Interviewer: The target is acyl carrier protein: MSRTDDQVKQLLVEQFGVPAERIAADQALQELSLDSLALEELRTVAEEHFDIDLETAVIGIRDTVGALVSVIEDAVINSTVAGR

The starting binder is: SEALAELLRAYAERRELAAEVRREGAEELAAKLEHFLDALLGPLADVQRMEAAAGGDPEGEAAVRDTIRRISDVLDRRIGNLIRQHEEERRRQ

Structure prediction before any mutation:
């Protein structure tokens, strides 16, 4: 399990009240009771936590936790390569 | 409500900020600001409907106030973050 995966799960638990046992890579965000406002909050929190830009990332409430983690991982890698 | 009116005013101010940013030629930042502000149109419409439906019910009014607080928080944080990221990119170039 990646460090990013653990950190995203922690954000979901601590900031959004998602029970840890309900978080699985194939769970859609809407299945965790996250609506569009919660998604914008999550995007903001993730950007702050990882020091990345997610504005152009294609993520909706029907996307899975795994897809979210992958998008964040890609953004972190791109930030590191660019010499941030 | 007074809180909702304040939120709508704050939103309008951020739309004007994005327009100013575009007039100054920072087209990429303006596009990001506008994209984010568009994403809040749904939540704003929802909270207005929630307020109309609450009808003075304490639990409904509490949910409205909580939603207003959440939208206001994300509005301030995300706009600030986008501007900061843009300024950092400019310094590196």

Designer: All structures and effects on binding here are computational predictions, not measurements.

Interviewer: The first variant combines binder mutations Lys32Ile and Gln85Glu. Lys32 forms a salt bridge with target Asp53, and Gln85 hydrogen-bonds to the target's Ile52 backbone. Is this an upgrade?

Designer: No, a predicted downgrade. Both bonds disappear, and Glu85 puts a negative charge beside target Asp53. Either mutation could be responsible.

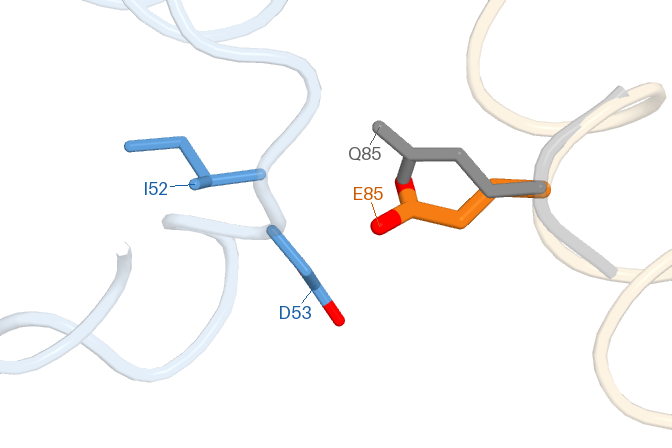
Gln85Glu near target Ile52 and Asp53, with the old side chain gray, the new one orange and target residues blue. In every panel, a dashed line is a polar contact in that particular model; the discussion ignores those that don't recur across predictions.

Interviewer: Binder His35 hydrogen-bonds to target Glu55, while Arg70 pairs with target Glu41 and rests against Leu37. What does His35Lys with Arg70Ala do to modelled affinity?

Designer: It lowers predicted affinity sharply. No reliable binding arrangement emerges, so I cannot describe new contacts or divide the blame.

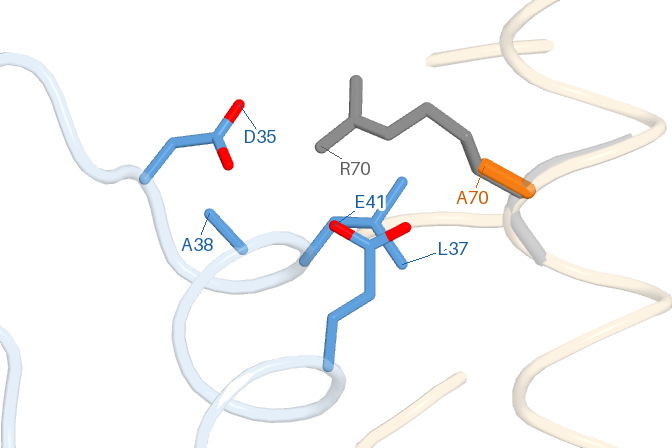
Arg70Ala, overlaid on the earlier design's pose, near target Leu37 and Glu41.

Interviewer: Binder Arg78 forms salt bridges with target Glu40, Glu47 and Glu55, the last of which binder Leu82 grazes. Is the target expected to be bound less tightly after Arg78Pro and Leu82Glu?

Designer: Yes, far less tightly, by prediction, and the binder's placement becomes uncertain. Proline cannot make those bridges and may distort the binder's third helix, while glutamate adds negative charge near an acidic surface.

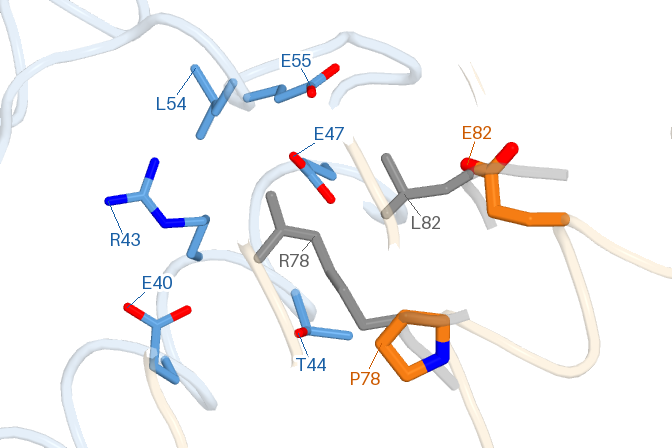
Arg78Pro and Leu82Glu with target Glu40, Glu47 and Glu55.

Interviewer: Next come Val74Leu and Gln85Arg. Val74 lies against target Glu40 and Glu41, and Gln85 contacts target Ile52 and Asp53. Is weaker binding predicted?

Designer: No, better binding is predicted, and this becomes the incumbent. Leu74 also reaches target Thr44, and Arg85 hydrogen-bonds to the target backbone at both Glu47 and Ile52. Longer reach at either position may explain the gain.

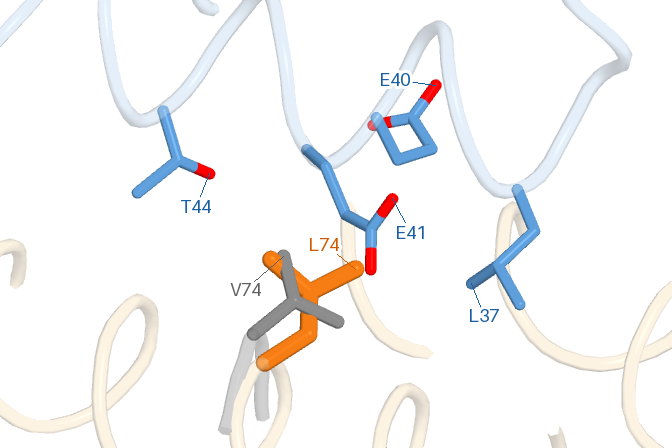
Val74Leu with target Glu40, Glu41 and Thr44.

Interviewer: Binder Lys32 pairs with target Asp53, and Arg78 now with target Glu47 and Glu55. Predict the consequence of Lys32Leu and Arg78Trp for engagement.

Designer: Much weaker engagement is expected. Trp78 hydrogen-bonds to both glutamates, but the salt bridges at both binder positions vanish. Neutral side chains seem poor substitutes against this acidic patch.

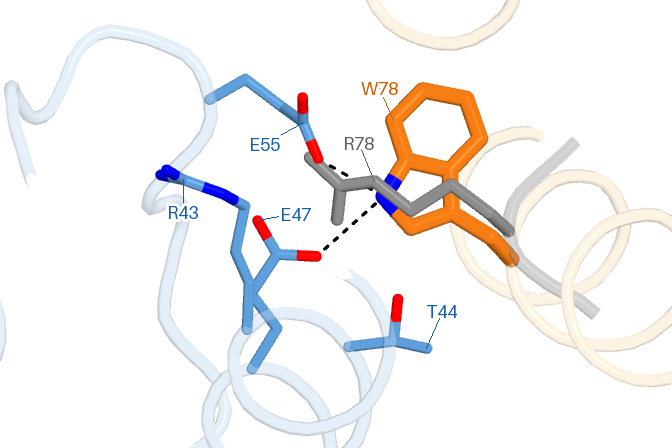
Arg78Trp with target Thr44, Glu47 and Glu55.

Interviewer: Binder Arg77 leans on target Thr44 and pairs with Glu48, while Leu82 skims target Glu55. Is Arg77Asp with Leu82Tyr an upgrade?

Designer: No, a large predicted downgrade. Asp77 makes no lasting contact, binder Asn81 loses its hydrogen bond to target Glu48, and Tyr82 stays marginal. I suspect the charge reversal, though it is not isolated.

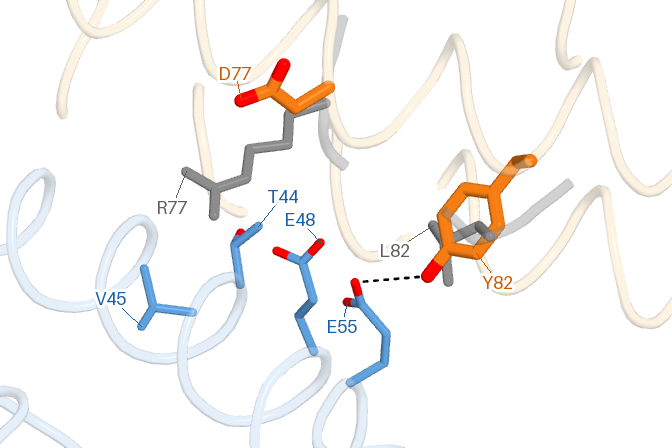
Arg77Asp and Leu82Tyr with target Thr44, Glu48 and Glu55.

Interviewer: Arg77Met replaces that same arginine, alongside Phe36Val, where the phenylalanine only brushes target Glu40 and Glu55. What happens to predicted affinity?

Designer: Modelled affinity falls steeply. Met77 still touches target Thr44 but cannot pair with Glu48, and binder His35 lets go of target Glu55. Position 77 may need its charge, though shrinking Phe36 could also unsettle its neighbor.

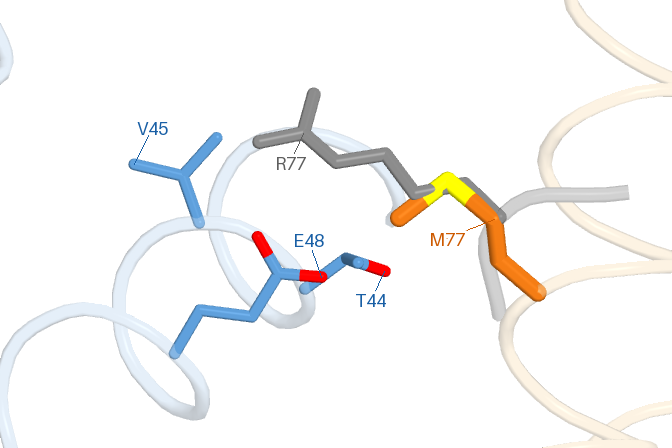
Arg77Met with target Thr44 and Glu48.

Interviewer: Binder Leu74 nestles against target Glu40, Glu41 and Thr44. Is the target expected to be held less tightly after Leu74Ala?

Designer: Yes, a looser hold is predicted. Ala74 has no stable contact, and binder Arg78 comes off target Thr44. A methyl group is probably too short to reach the target helix.

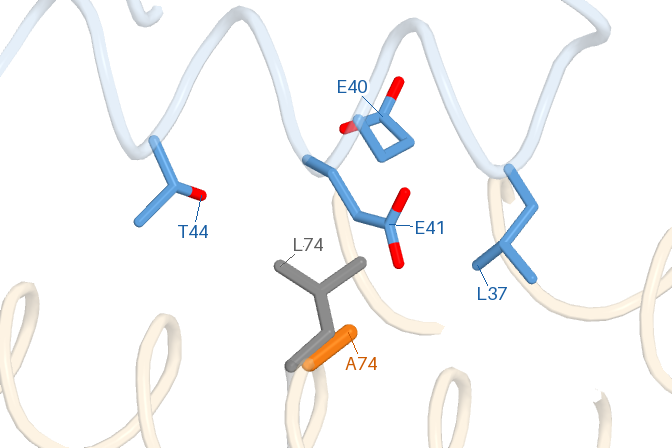
Leu74Ala with target Glu40, Glu41 and Thr44.

Interviewer: Binder Arg78 touches target Thr44 and bridges Glu47 and Glu55. Would you expect Arg78Lys to bind less well than the incumbent?

Designer: No, I would expect better binding, and the mutation is carried forward. Lys78 keeps both bridges and settles against target Glu55, while binder Lys32 gains contact with target Thr56. Lysine's compact charged tip may fit better between the glutamates.

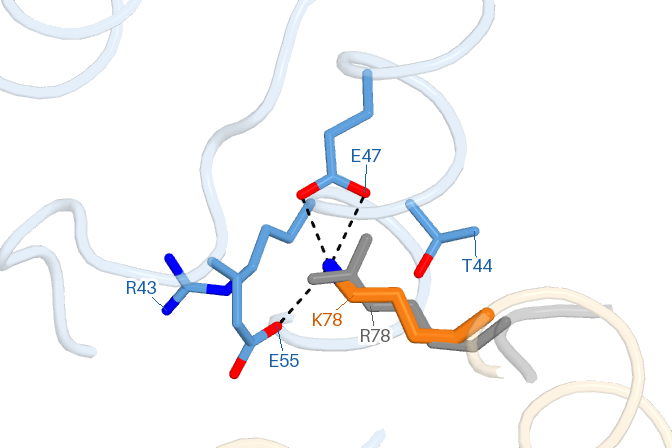
Arg78Lys with target Thr44, Glu47 and Glu55.

Interviewer: Binder Arg70 still contacts target Leu37 and pairs with Glu41. What is your prediction for Arg70Glu?

Designer: Weaker engagement is expected. Both contacts go, and Glu70 sits near target Glu41, presumably turning attraction into repulsion.

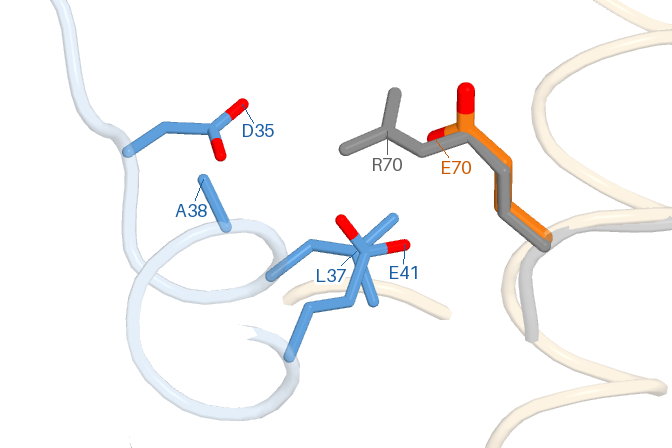
Arg70Glu with target Leu37 and Glu41.

Interviewer: Binder Leu74 covers target Glu40, Glu41 and Thr44, and Lys78 bridges target Glu47 and Glu55. Is Leu74Met with Lys78Val an upgrade?

Designer: No, a severe computed downgrade, with no dependable placement of the binder. Losing lysine's charge is a plausible cause, and valine suits helices poorly, but the methionine could contribute too.

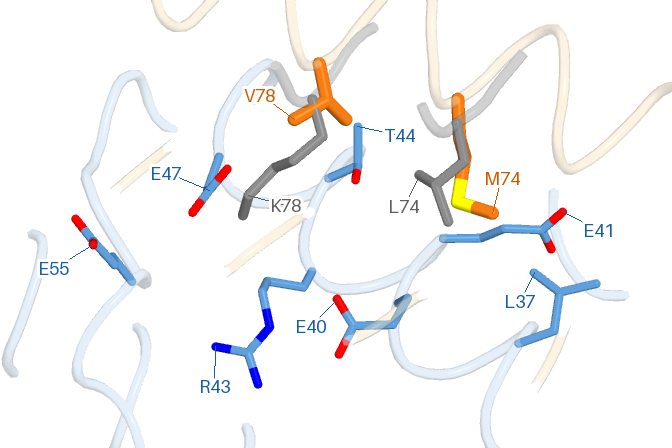
Leu74Met and Lys78Val with target Glu40, Thr44, Glu47 and Glu55.

Interviewer: What does Lys78Met alone, replacing that bridging lysine, do to computed affinity?

Designer: It greatly lowers predicted affinity. Met78 rests on target Thr44 without either salt bridge, and binder His35 and Phe36 lose hydrogen bonds to target Glu55. Similar length apparently cannot replace the charged tip, which may also hold Glu55 in place for those residues.

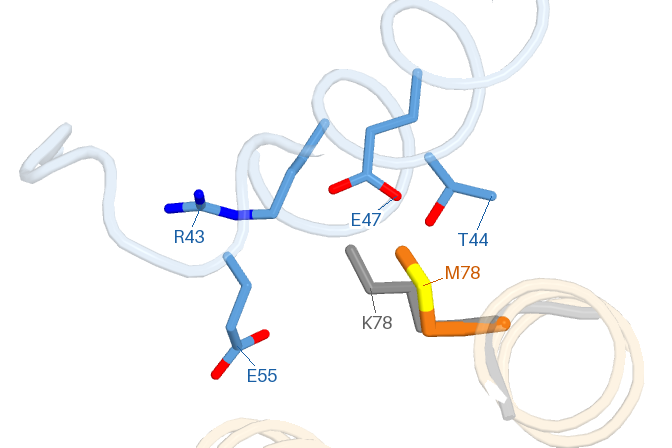
Lys78Met with target Thr44, Glu47 and Glu55.

Interviewer: Binder Ala39 touches target Glu40, while binder Ile68 has no consistent target contact. Will modelled binding be less tight after Ala39Ser and Ile68Val?

Designer: No, about equally tight in the prediction, so the incumbent stays. Ser39 keeps the same contact and Val68 remains uninvolved, which probably explains the tolerance.

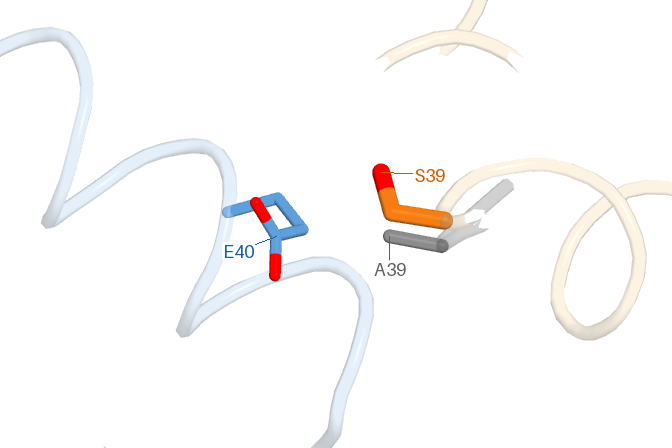
Ala39Ser with target Glu40.

Interviewer: Binder Arg85 hydrogen-bonds to the target backbone at Glu47 and Ile52. Is weaker binding predicted for Arg85Phe?

Designer: No, comparable binding is expected, and Arg85 is retained. Phe85 lies across target Glu47, Ile52 and Asp53, and binder Arg84 gains a salt bridge to target Asp51. These contacts may offset the lost hydrogen bonds.

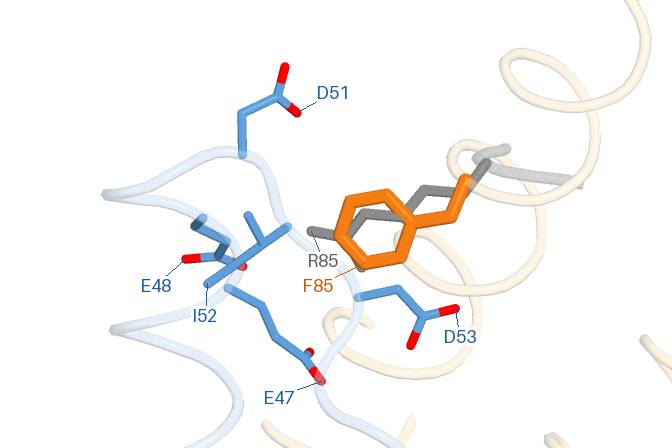
Arg85Phe with target Glu47, Ile52 and Asp53.

Interviewer: Arg70Leu replaces the partner of target Glu41, and Arg85Glu replaces that backbone-bonding arginine. Predict their joint consequence.

Designer: The prediction is far weaker engagement. Leu70 touches target Leu37 and Glu41 without a salt bridge, and Glu85 approaches target Asp53. Both mutations make the binder more negative, which likely suits this acidic face poorly.

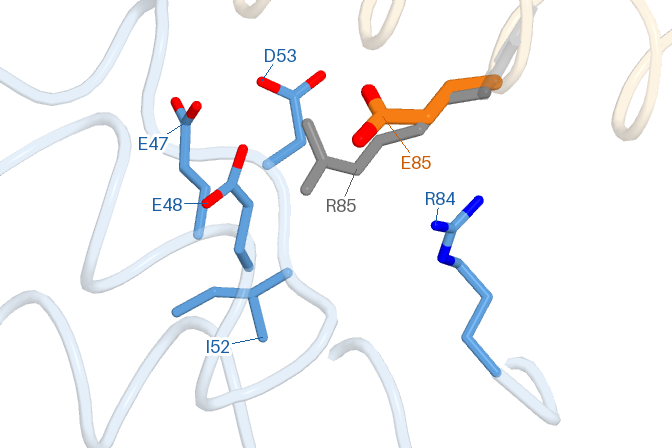
Arg85Glu with target Glu47, Ile52 and Asp53.

Interviewer: Leu74Val restores the binder's original residue where leucine meets target Glu40, Glu41 and Thr44. Is that an upgrade?

Designer: More of a predicted sidegrade, so Leu74 stays. Val74 contacts only target Glu41, yet seems to supply enough bulk where alanine does not. This hints that Gln85Arg drives the earlier paired gain, although position 78 now differs.

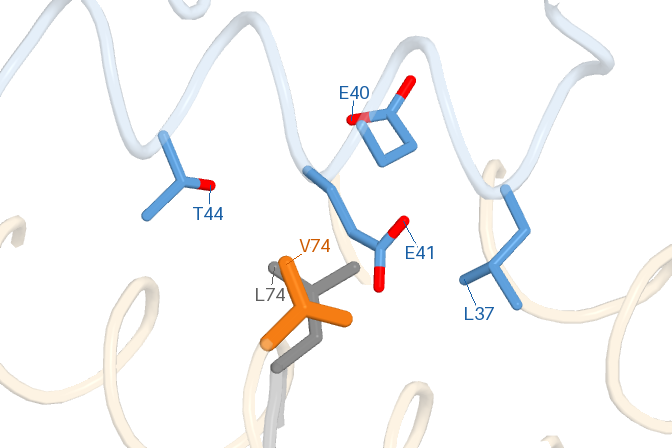
Leu74Val with target Glu40, Glu41 and Thr44.

Interviewer: Lys78Glu reverses the binder charge that bridges target Glu47 and Glu55. What does it do to predicted affinity?

Designer: It lowers computed affinity. Glu78 faces both glutamates, presumably repelling them, but hydrogen-bonds to target Thr44. That bond might explain why the loss is smaller than with methionine, which charge alone cannot.

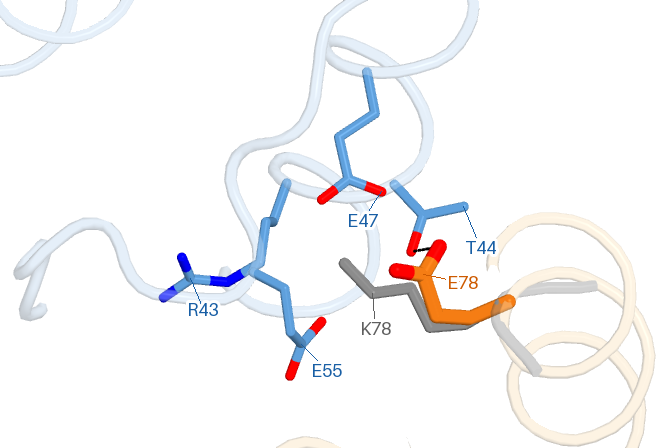
Lys78Glu with target Thr44, Glu47 and Glu55.

Interviewer: Which design comes out best overall?

Designer: The one carrying Val74Leu, Arg78Lys and Gln85Arg, which is predicted to bind far better than the starting binder: SEALAELLRAYAERRELAAEVRREGAEELAAKLEHFLDALLGPLADVQRMEAAAGGDPEGEAAVRDTIRRISDLLDRKIGNLIRRHEEERRRQ

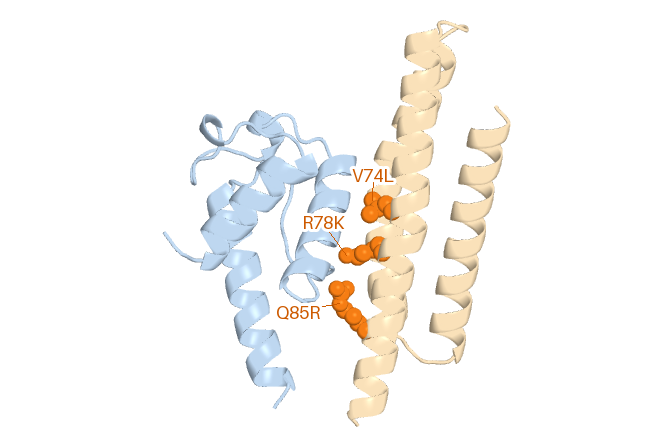
The final complex, with the target pale blue, the binder pale orange and the side chains changed by Val74Leu, Arg78Lys and Gln85Arg as orange spheres.

Interviewer: What does this target want from a binder?

Designer: The predictions favor positive charges along the binder's third helix, facing the target's glutamates: Arg70 for Glu41, lysine rather than arginine at 78 for Glu47 and Glu55, and probably Arg77 for Glu48. Binder position 74 does well with valine or leucine, and 85 with either arginine's hydrogen bonds or phenylalanine's packing. On the second helix, Lys32 and His35 engage target Asp53 and Glu55, though, like Arg77, they are changed only in paired mutations.

The predictions argue against alanine at binder position 74, hydrophobic residues or proline at 78, and acidic residues at 70 and 78, and probably at 77 and 85 as well.